# A nanobody against the strands and loops of a bacterial cupin

The surface this nanobody covers is a stretch of β-strand and the adjoining loops on a bacterial cupin. Exposed isoleucine and tyrosine side chains lie among basic residues on the strands, and an acidic loop borders one side.

Target sequence: MAKKIDSPSKVECVGNKPKIIQEYIGLVNSQTTDLSIAQMDSPGGWSEPGQRPEFDEYTLVLNGRLKVETEDEIIYVNKGEAIITYSGEWVRYSTPEKDGAQYVAVCMPAFRPETAHRDDPAVL

Starting nanobody: EVKLVESGGGLVQPGGSLRLSCAASGSISSLLLIGWYRQTPGKQRDLVADITRSGYTAYGDSVKGRFTISRDNTKNTVYLQMNSLKPEDTAVYYCYGRGRGLKEYWGQGTQVTVSS

Residues are numbered sequentially along each chain, without an antibody numbering scheme. All structures here are models, and every effect on binding is predicted from them rather than measured.

At the start, the binder's CDR1 leucines rest on target Ile74, CDR2 faces target Arg65, Lys67 and Tyr76, and CDR3 runs along the acidic loop at target Glu71 and Asp72. Each candidate is compared with its parent, the best design up to that point.

## 1. Position 50

Mutating aspartate 50 to threonine in CDR2 is computed to be unfavorable. The binder's Asp50 forms a salt bridge with target Lys67, which a short, neutral threonine cannot do. The candidate has no reliable docked model, so the lost charge pair is only a likely explanation. The starting design remains the parent.

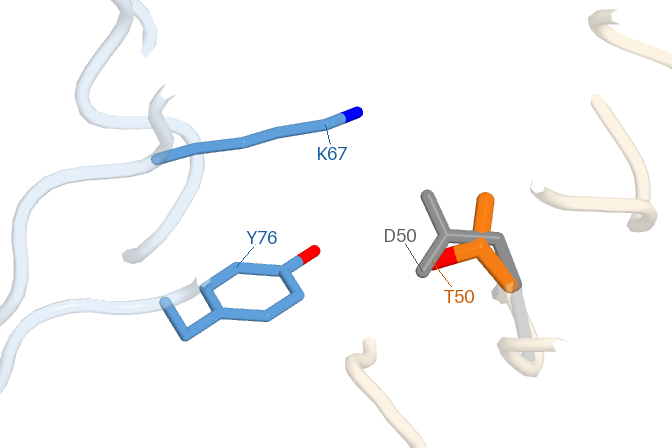
Aspartate 50 to threonine, laid onto the parent's pose near target Lys67 and Tyr76, with the old side chain gray, the new one orange and target residues blue. The close-ups each come from a single predicted structure, whose polar contacts are dashed; the text goes by what most predictions agree on, which may be fewer bonds.

## 2. Position 50

Aspartate 50 to glutamate is predicted to boost binding greatly. Glu50 keeps the salt bridge with target Lys67 and adds a hydrogen bond to target Tyr76. The extra methylene apparently gives the carboxylate enough reach to serve both partners. This candidate becomes the parent.

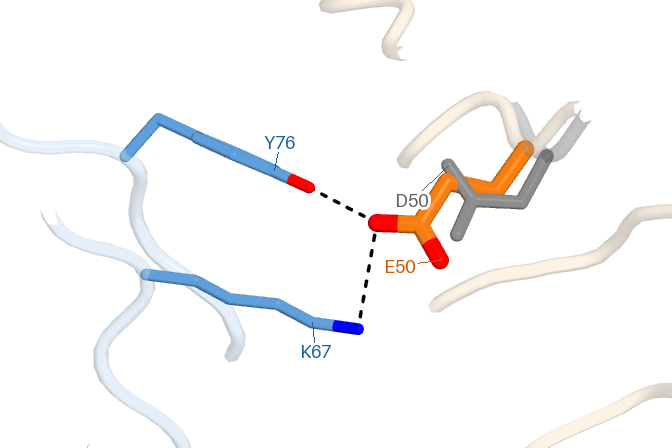
Aspartate 50 to glutamate, with target Lys67 and Tyr76.

## 3. Position 99

With glycine 99 to tyrosine in CDR3, the predicted effect is neutral. Glycine only grazes target Glu71, and the much larger tyrosine does no more. A salt bridge from binder Glu104 to target Arg92, seen in the starting design, reappears without evident benefit. The parent keeps its glycine.

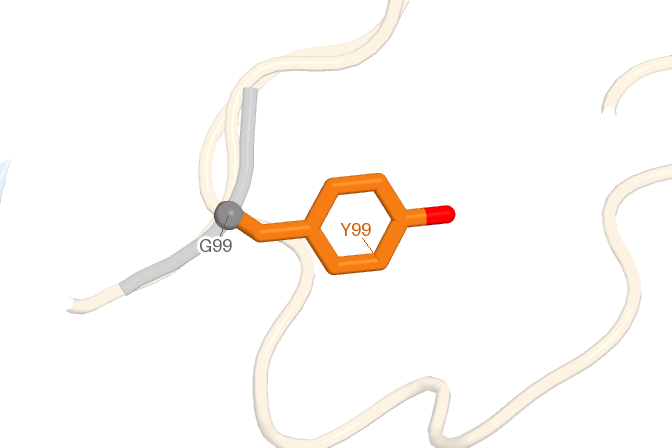
Glycine 99 to tyrosine, with no target residue near enough to be drawn.

## 4. Position 50

Glutamate 50 to isoleucine is computed to be highly unfavorable. A hydrocarbon side chain can neither pair with target Lys67 nor hydrogen-bond to target Tyr76, and it may leave the lysine's charge uncompensated. No convincing pose emerges, and Glu50 stays.

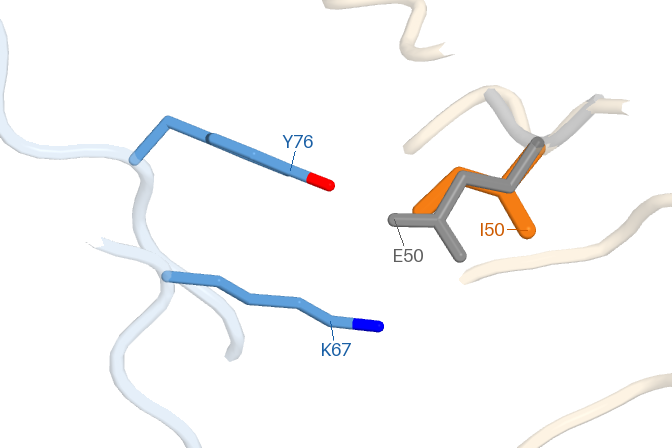
Glutamate 50 to isoleucine, superposed on the parent's pose beside target Lys67 and Tyr76.

## 5. Position 32

In CDR1, leucine 32 to phenylalanine is predicted to diminish binding sharply. The leucine nestles against target Asp72, Glu73 and Ile74. A broad, rigid ring may not fit that space, although the candidate's placement is too uncertain to show a clash. The leucine is retained.

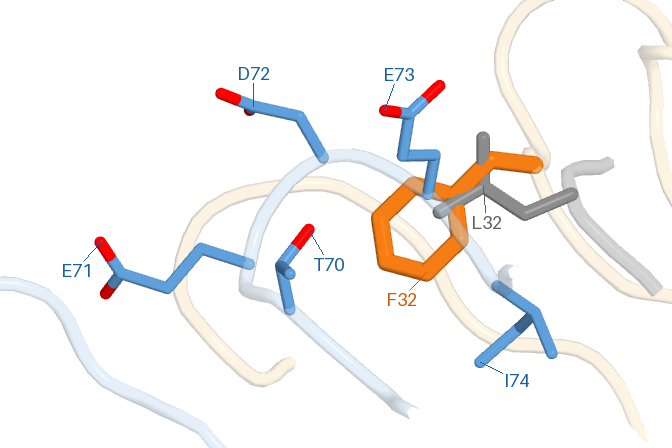
Leucine 32 to phenylalanine, alongside target residues Thr70 through Ile74.

## 6. Positions 100 and 102

Arginine 100 to phenylalanine and leucine 102 to threonine together leave predicted binding about the same. Phe100 still leans on target Asp72 but cannot form the arginine's salt bridge, while Thr102 keeps target Trp90 and lets go of Glu71. Binder Arg98 also loses its hydrogen bond to the Glu71 backbone.

In exchange, binder Leu47 meets target Pro96, and binder Glu104 pairs with target Arg92. These gains may offset the losses, or the lost contacts may matter little. Neither mutation is kept.

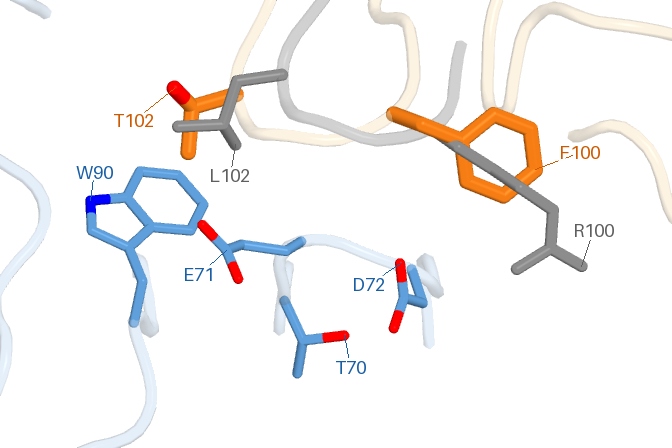
Arginine 100 to phenylalanine and leucine 102 to threonine, with target Thr70, Glu71, Asp72 and Trp90.

## 7. Positions 50 and 58

For glutamate 50 to aspartate combined with alanine 58 to tyrosine, the predicted effect is strongly negative. The first mutation undoes the earlier gain in reach toward target Tyr76. The second puts a large ring where alanine sits against target Tyr76 and Glu97. Crowding could add to the damage, but the pose is unreliable and the tyrosine is not tested alone. The parent is unchanged.

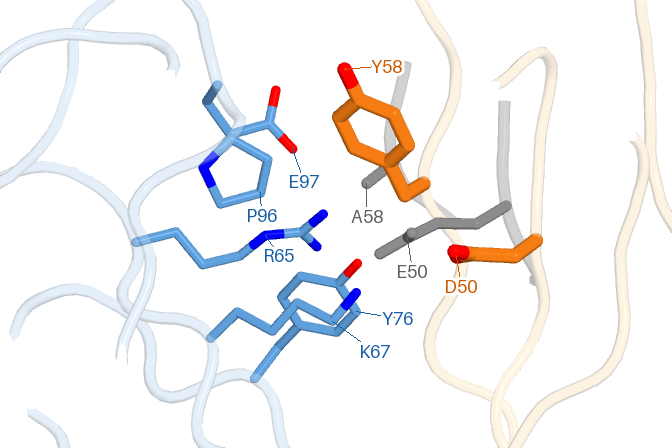
Glutamate 50 to aspartate and alanine 58 to tyrosine, among target Arg65, Lys67, Tyr76, Pro96 and Glu97.

## 8. Position 52

Threonine 52 to isoleucine in CDR2 is computed to be favorable. Threonine touches target Tyr76, whereas isoleucine spans both Tyr76 and Ile74. It keeps the β-branch and trades a hydroxyl for more hydrocarbon, which plausibly suits this nonpolar patch. Elsewhere, binder Asp61 gains a hydrogen bond to the backbone of target Lys98, and binder Arg100 loses its salt bridge with target Asp72. Ile52 is carried forward.

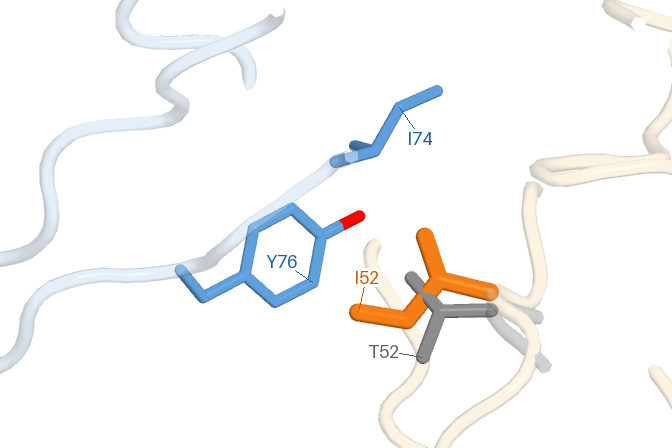
Threonine 52 to isoleucine, with target Ile74 and Tyr76.

## 9. Position 98

Changing arginine 98 to glutamine in CDR3 is predicted to diminish binding substantially. The arginine forms a salt bridge with target Glu69, donates hydrogen bonds to the backbone of Thr70 and Glu71, and lies against Ile74. Glutamine manages only a hydrogen bond to Glu69, and binder Gly101 loses a backbone hydrogen bond to target Asp72.

Removing the positive charge near target Arg92 evidently does not compensate, nor does the restored salt bridge from binder Arg100 to target Asp72. Arg98 appears to anchor CDR3, and it stays.

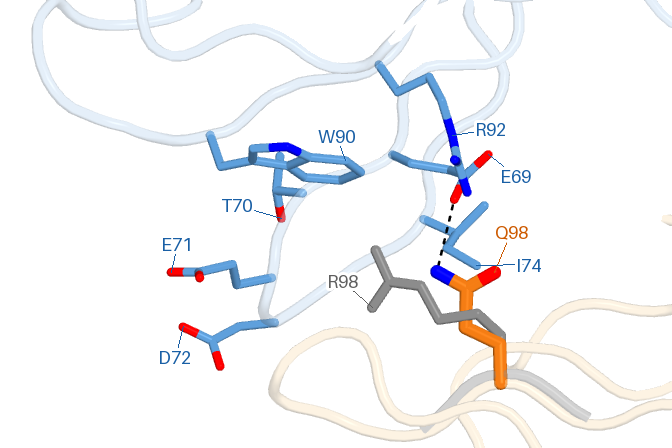
Arginine 98 to glutamine, with target Glu69 through Asp72, Ile74, Trp90 and Arg92.

## 10. Position 56

The predicted effect of tyrosine 56 to serine in CDR2 is positive. Both side chains contact target Tyr76, and the hydrogen bond from binder Asp61 to the target Lys98 backbone disappears, so the contacts do not explain the gain. The parent now carries Ser56.

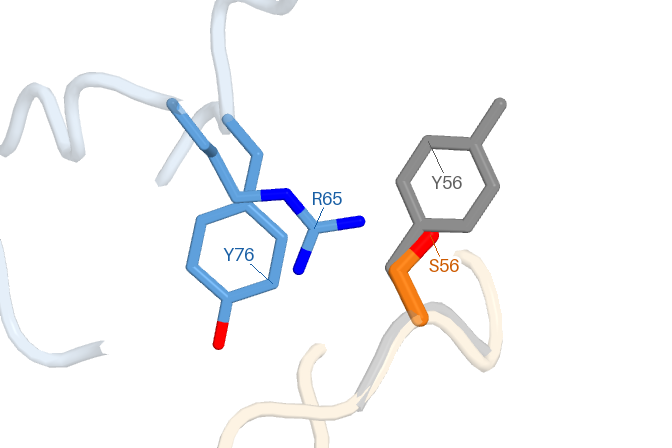
Tyrosine 56 to serine, with target Arg65 and Tyr76.

## 11. Position 100

Arginine 100 to lysine is computed to make little difference. Either long, basic side chain rests against target Asp72 without a salt bridge, so the guanidinium group seems to offer nothing special here. The parent keeps the arginine.

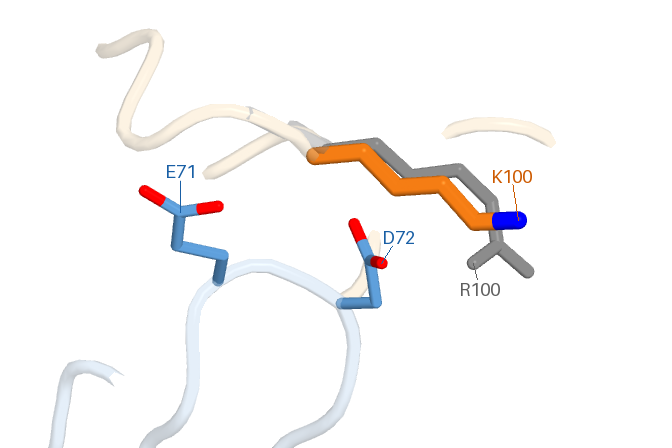
Arginine 100 to lysine, beside target Glu71 and Asp72.

## 12. Positions 59 and 100

Tyrosine 59 to asparagine, paired with arginine 100 to lysine, is predicted to boost binding. The tyrosine only brushes target Pro96 and Glu97, while Asn59 makes a backbone hydrogen bond with Glu97. Binder Asp61 gains a salt bridge with target Lys17 and contact with Gly44, and binder Glu50 now packs against target Tyr76. A salt bridge from binder Lys64 to target Glu97 is lost.

Lys100 still rests on target Asp72 and was neutral alone in the same parent, so the gain probably comes from position 59. Removing the ring may let this edge of the nanobody settle closer. Both mutations pass into the new parent.

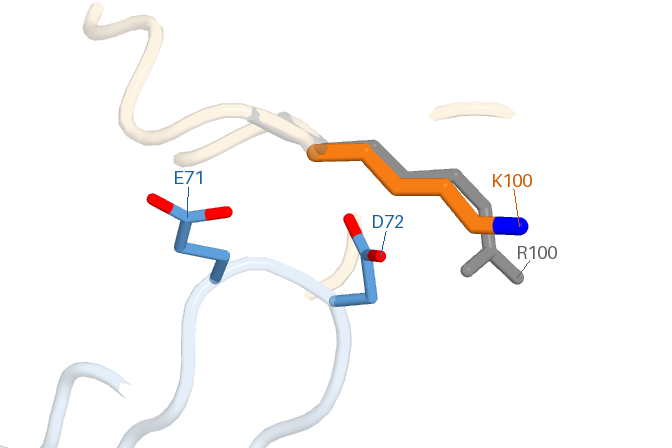
Arginine 100 to lysine, one of this candidate's mutations, with target Glu71 and Asp72.

## 13. Positions 50 and 57

Together, glutamate 50 to tyrosine and threonine 57 to glutamine are computed to be very unfavorable. Tyrosine puts a bulky, neutral ring in place of the carboxylate that engages target Lys67 and Tyr76. Thr57 bonds to target Arg65 through backbone, a link glutamine could in principle preserve. Position 50 is thus the likelier cause, but there is no dependable pose and the effects cannot be separated. Both mutations are dropped.

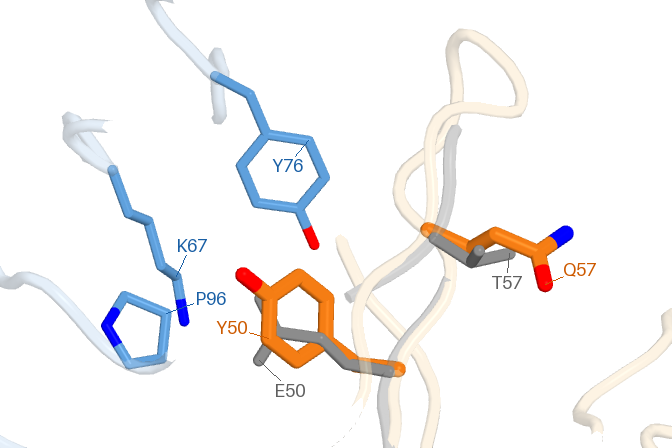
Glutamate 50 to tyrosine and threonine 57 to glutamine, placed on the parent's pose near target Lys67, Tyr76 and Pro96.

## 14. Position 52

Isoleucine 52 to methionine has a large negative predicted effect. Methionine still touches target Ile74 and Tyr76 and even reaches Ile75, so lost contacts cannot account for this. A flexible, unbranched chain may cost more to immobilize or fit less snugly. Ile52 remains.

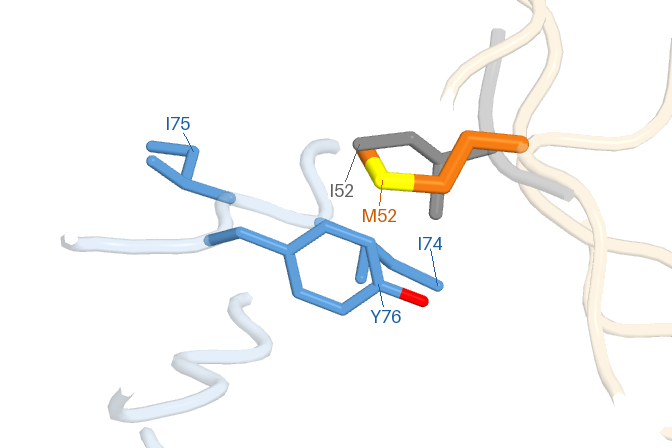
Isoleucine 52 to methionine, with target Ile74, Ile75 and Tyr76.

## 15. Positions 52 and 100

Combining isoleucine 52 to alanine with lysine 100 to tyrosine is predicted to diminish binding. Ala52 keeps target Ile74 but falls short of Tyr76, while Tyr100 lies on target Asp72 as lysine does. Binder Glu50 loses its packing against target Tyr76, and binder Arg98 its packing against target Ile74, though binder Glu104 pairs with target Arg92 again. Poorer coverage of the nonpolar patch is a plausible cause, but neither mutation is isolated. The parent stands.

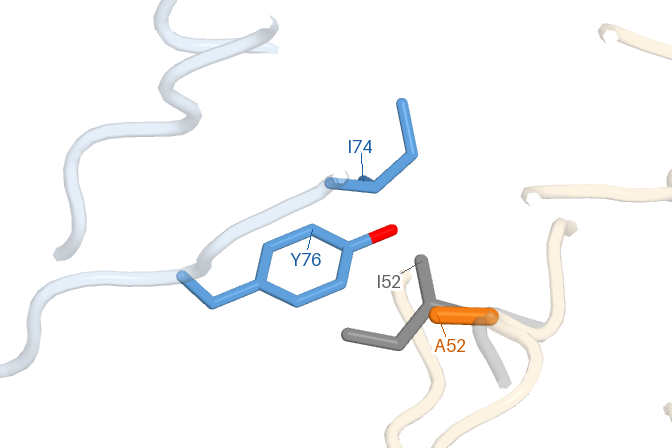
Isoleucine 52 to alanine, one of this candidate's mutations, with target Ile74 and Tyr76.

## 16. Position 102

Leucine 102 to valine is computed to be essentially neutral. The shorter side chain still contacts target Glu71 and Trp90. The salt bridge between binder Glu104 and target Arg92 returns, again without a net gain. Leu102 is kept.

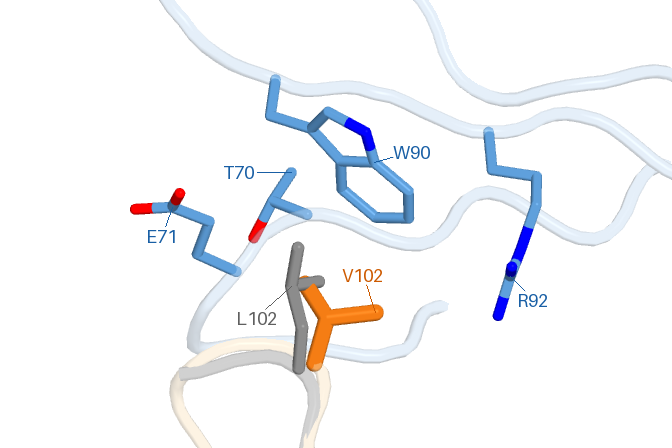
Leucine 102 to valine, with target Thr70, Glu71, Trp90 and Arg92.

## 17. Position 50

For glutamate 50 to glutamine, the predicted effect is markedly negative. Glutamine has nearly the same shape and hydrogen-bonds to both target Lys67 and Tyr76, but the salt bridge and the packing against them are gone. Binder Lys100 also slips off target Asp72. So close a substitution suggests that the negative charge itself matters, and Glu50 stays.

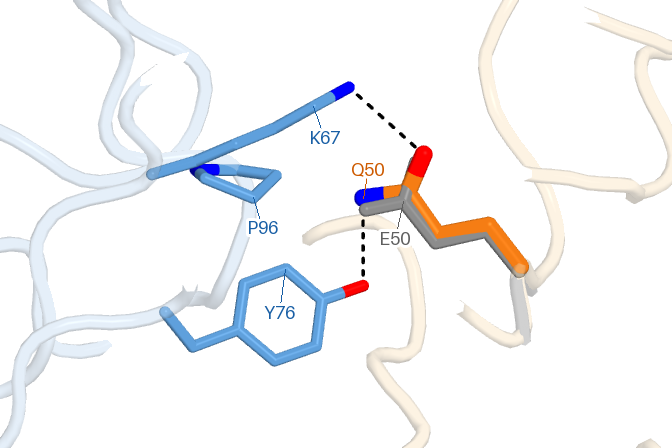
Glutamate 50 to glutamine, with target Lys67, Tyr76 and Pro96.

## The resulting design

The best design is candidate 12, which differs from the start at Glu50, Ile52, Ser56, Asn59 and Lys100. It is predicted to bind far better than the starting nanobody, and its interface is modelled with confidence.

Final sequence: EVKLVESGGGLVQPGGSLRLSCAASGSISSLLLIGWYRQTPGKQRDLVAEIIRSGSTANGDSVKGRFTISRDNTKNTVYLQMNSLKPEDTAVYYCYGRGKGLKEYWGQGTQVTVSS

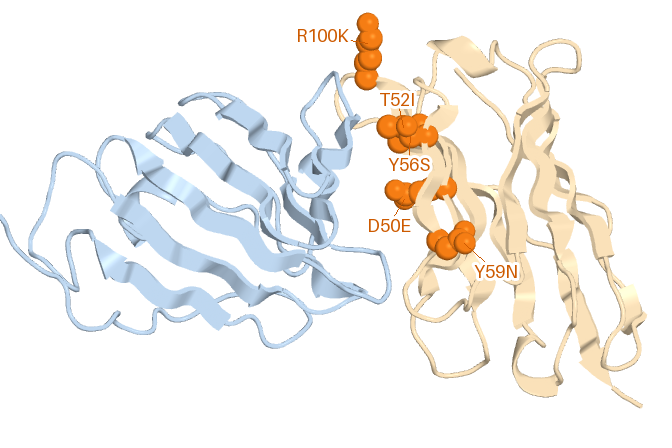
The final complex, with the target pale blue, the binder pale orange and the side chains that differ from the start as orange spheres.

## What this target wants from a binder

The predictions favor an interface built around target Ile74 and Tyr76, with a charge pair on either side. Binder position 50 calls for glutamate, which has both the charge for target Lys67 and the reach for Tyr76. Position 98 calls for arginine, which engages target Glu69 and the neighboring loop backbone. On the nonpolar patch, compact, branched hydrocarbons fare best: isoleucine at binder position 52 and leucine at 32.

Serine at binder position 56 and, probably, asparagine at 59 are preferred to tyrosine. Binder positions 99, 100 and 102 appear more tolerant, and the salt bridge from binder Glu104 to target Arg92 brings no evident advantage.

The models argue against shortening or neutralizing binder Glu50, replacing Arg98 with glutamine, and placing phenylalanine at 32 or methionine at 52. Alanine at 52 and tyrosine at 58 are also suspect, though each appears only alongside another mutation.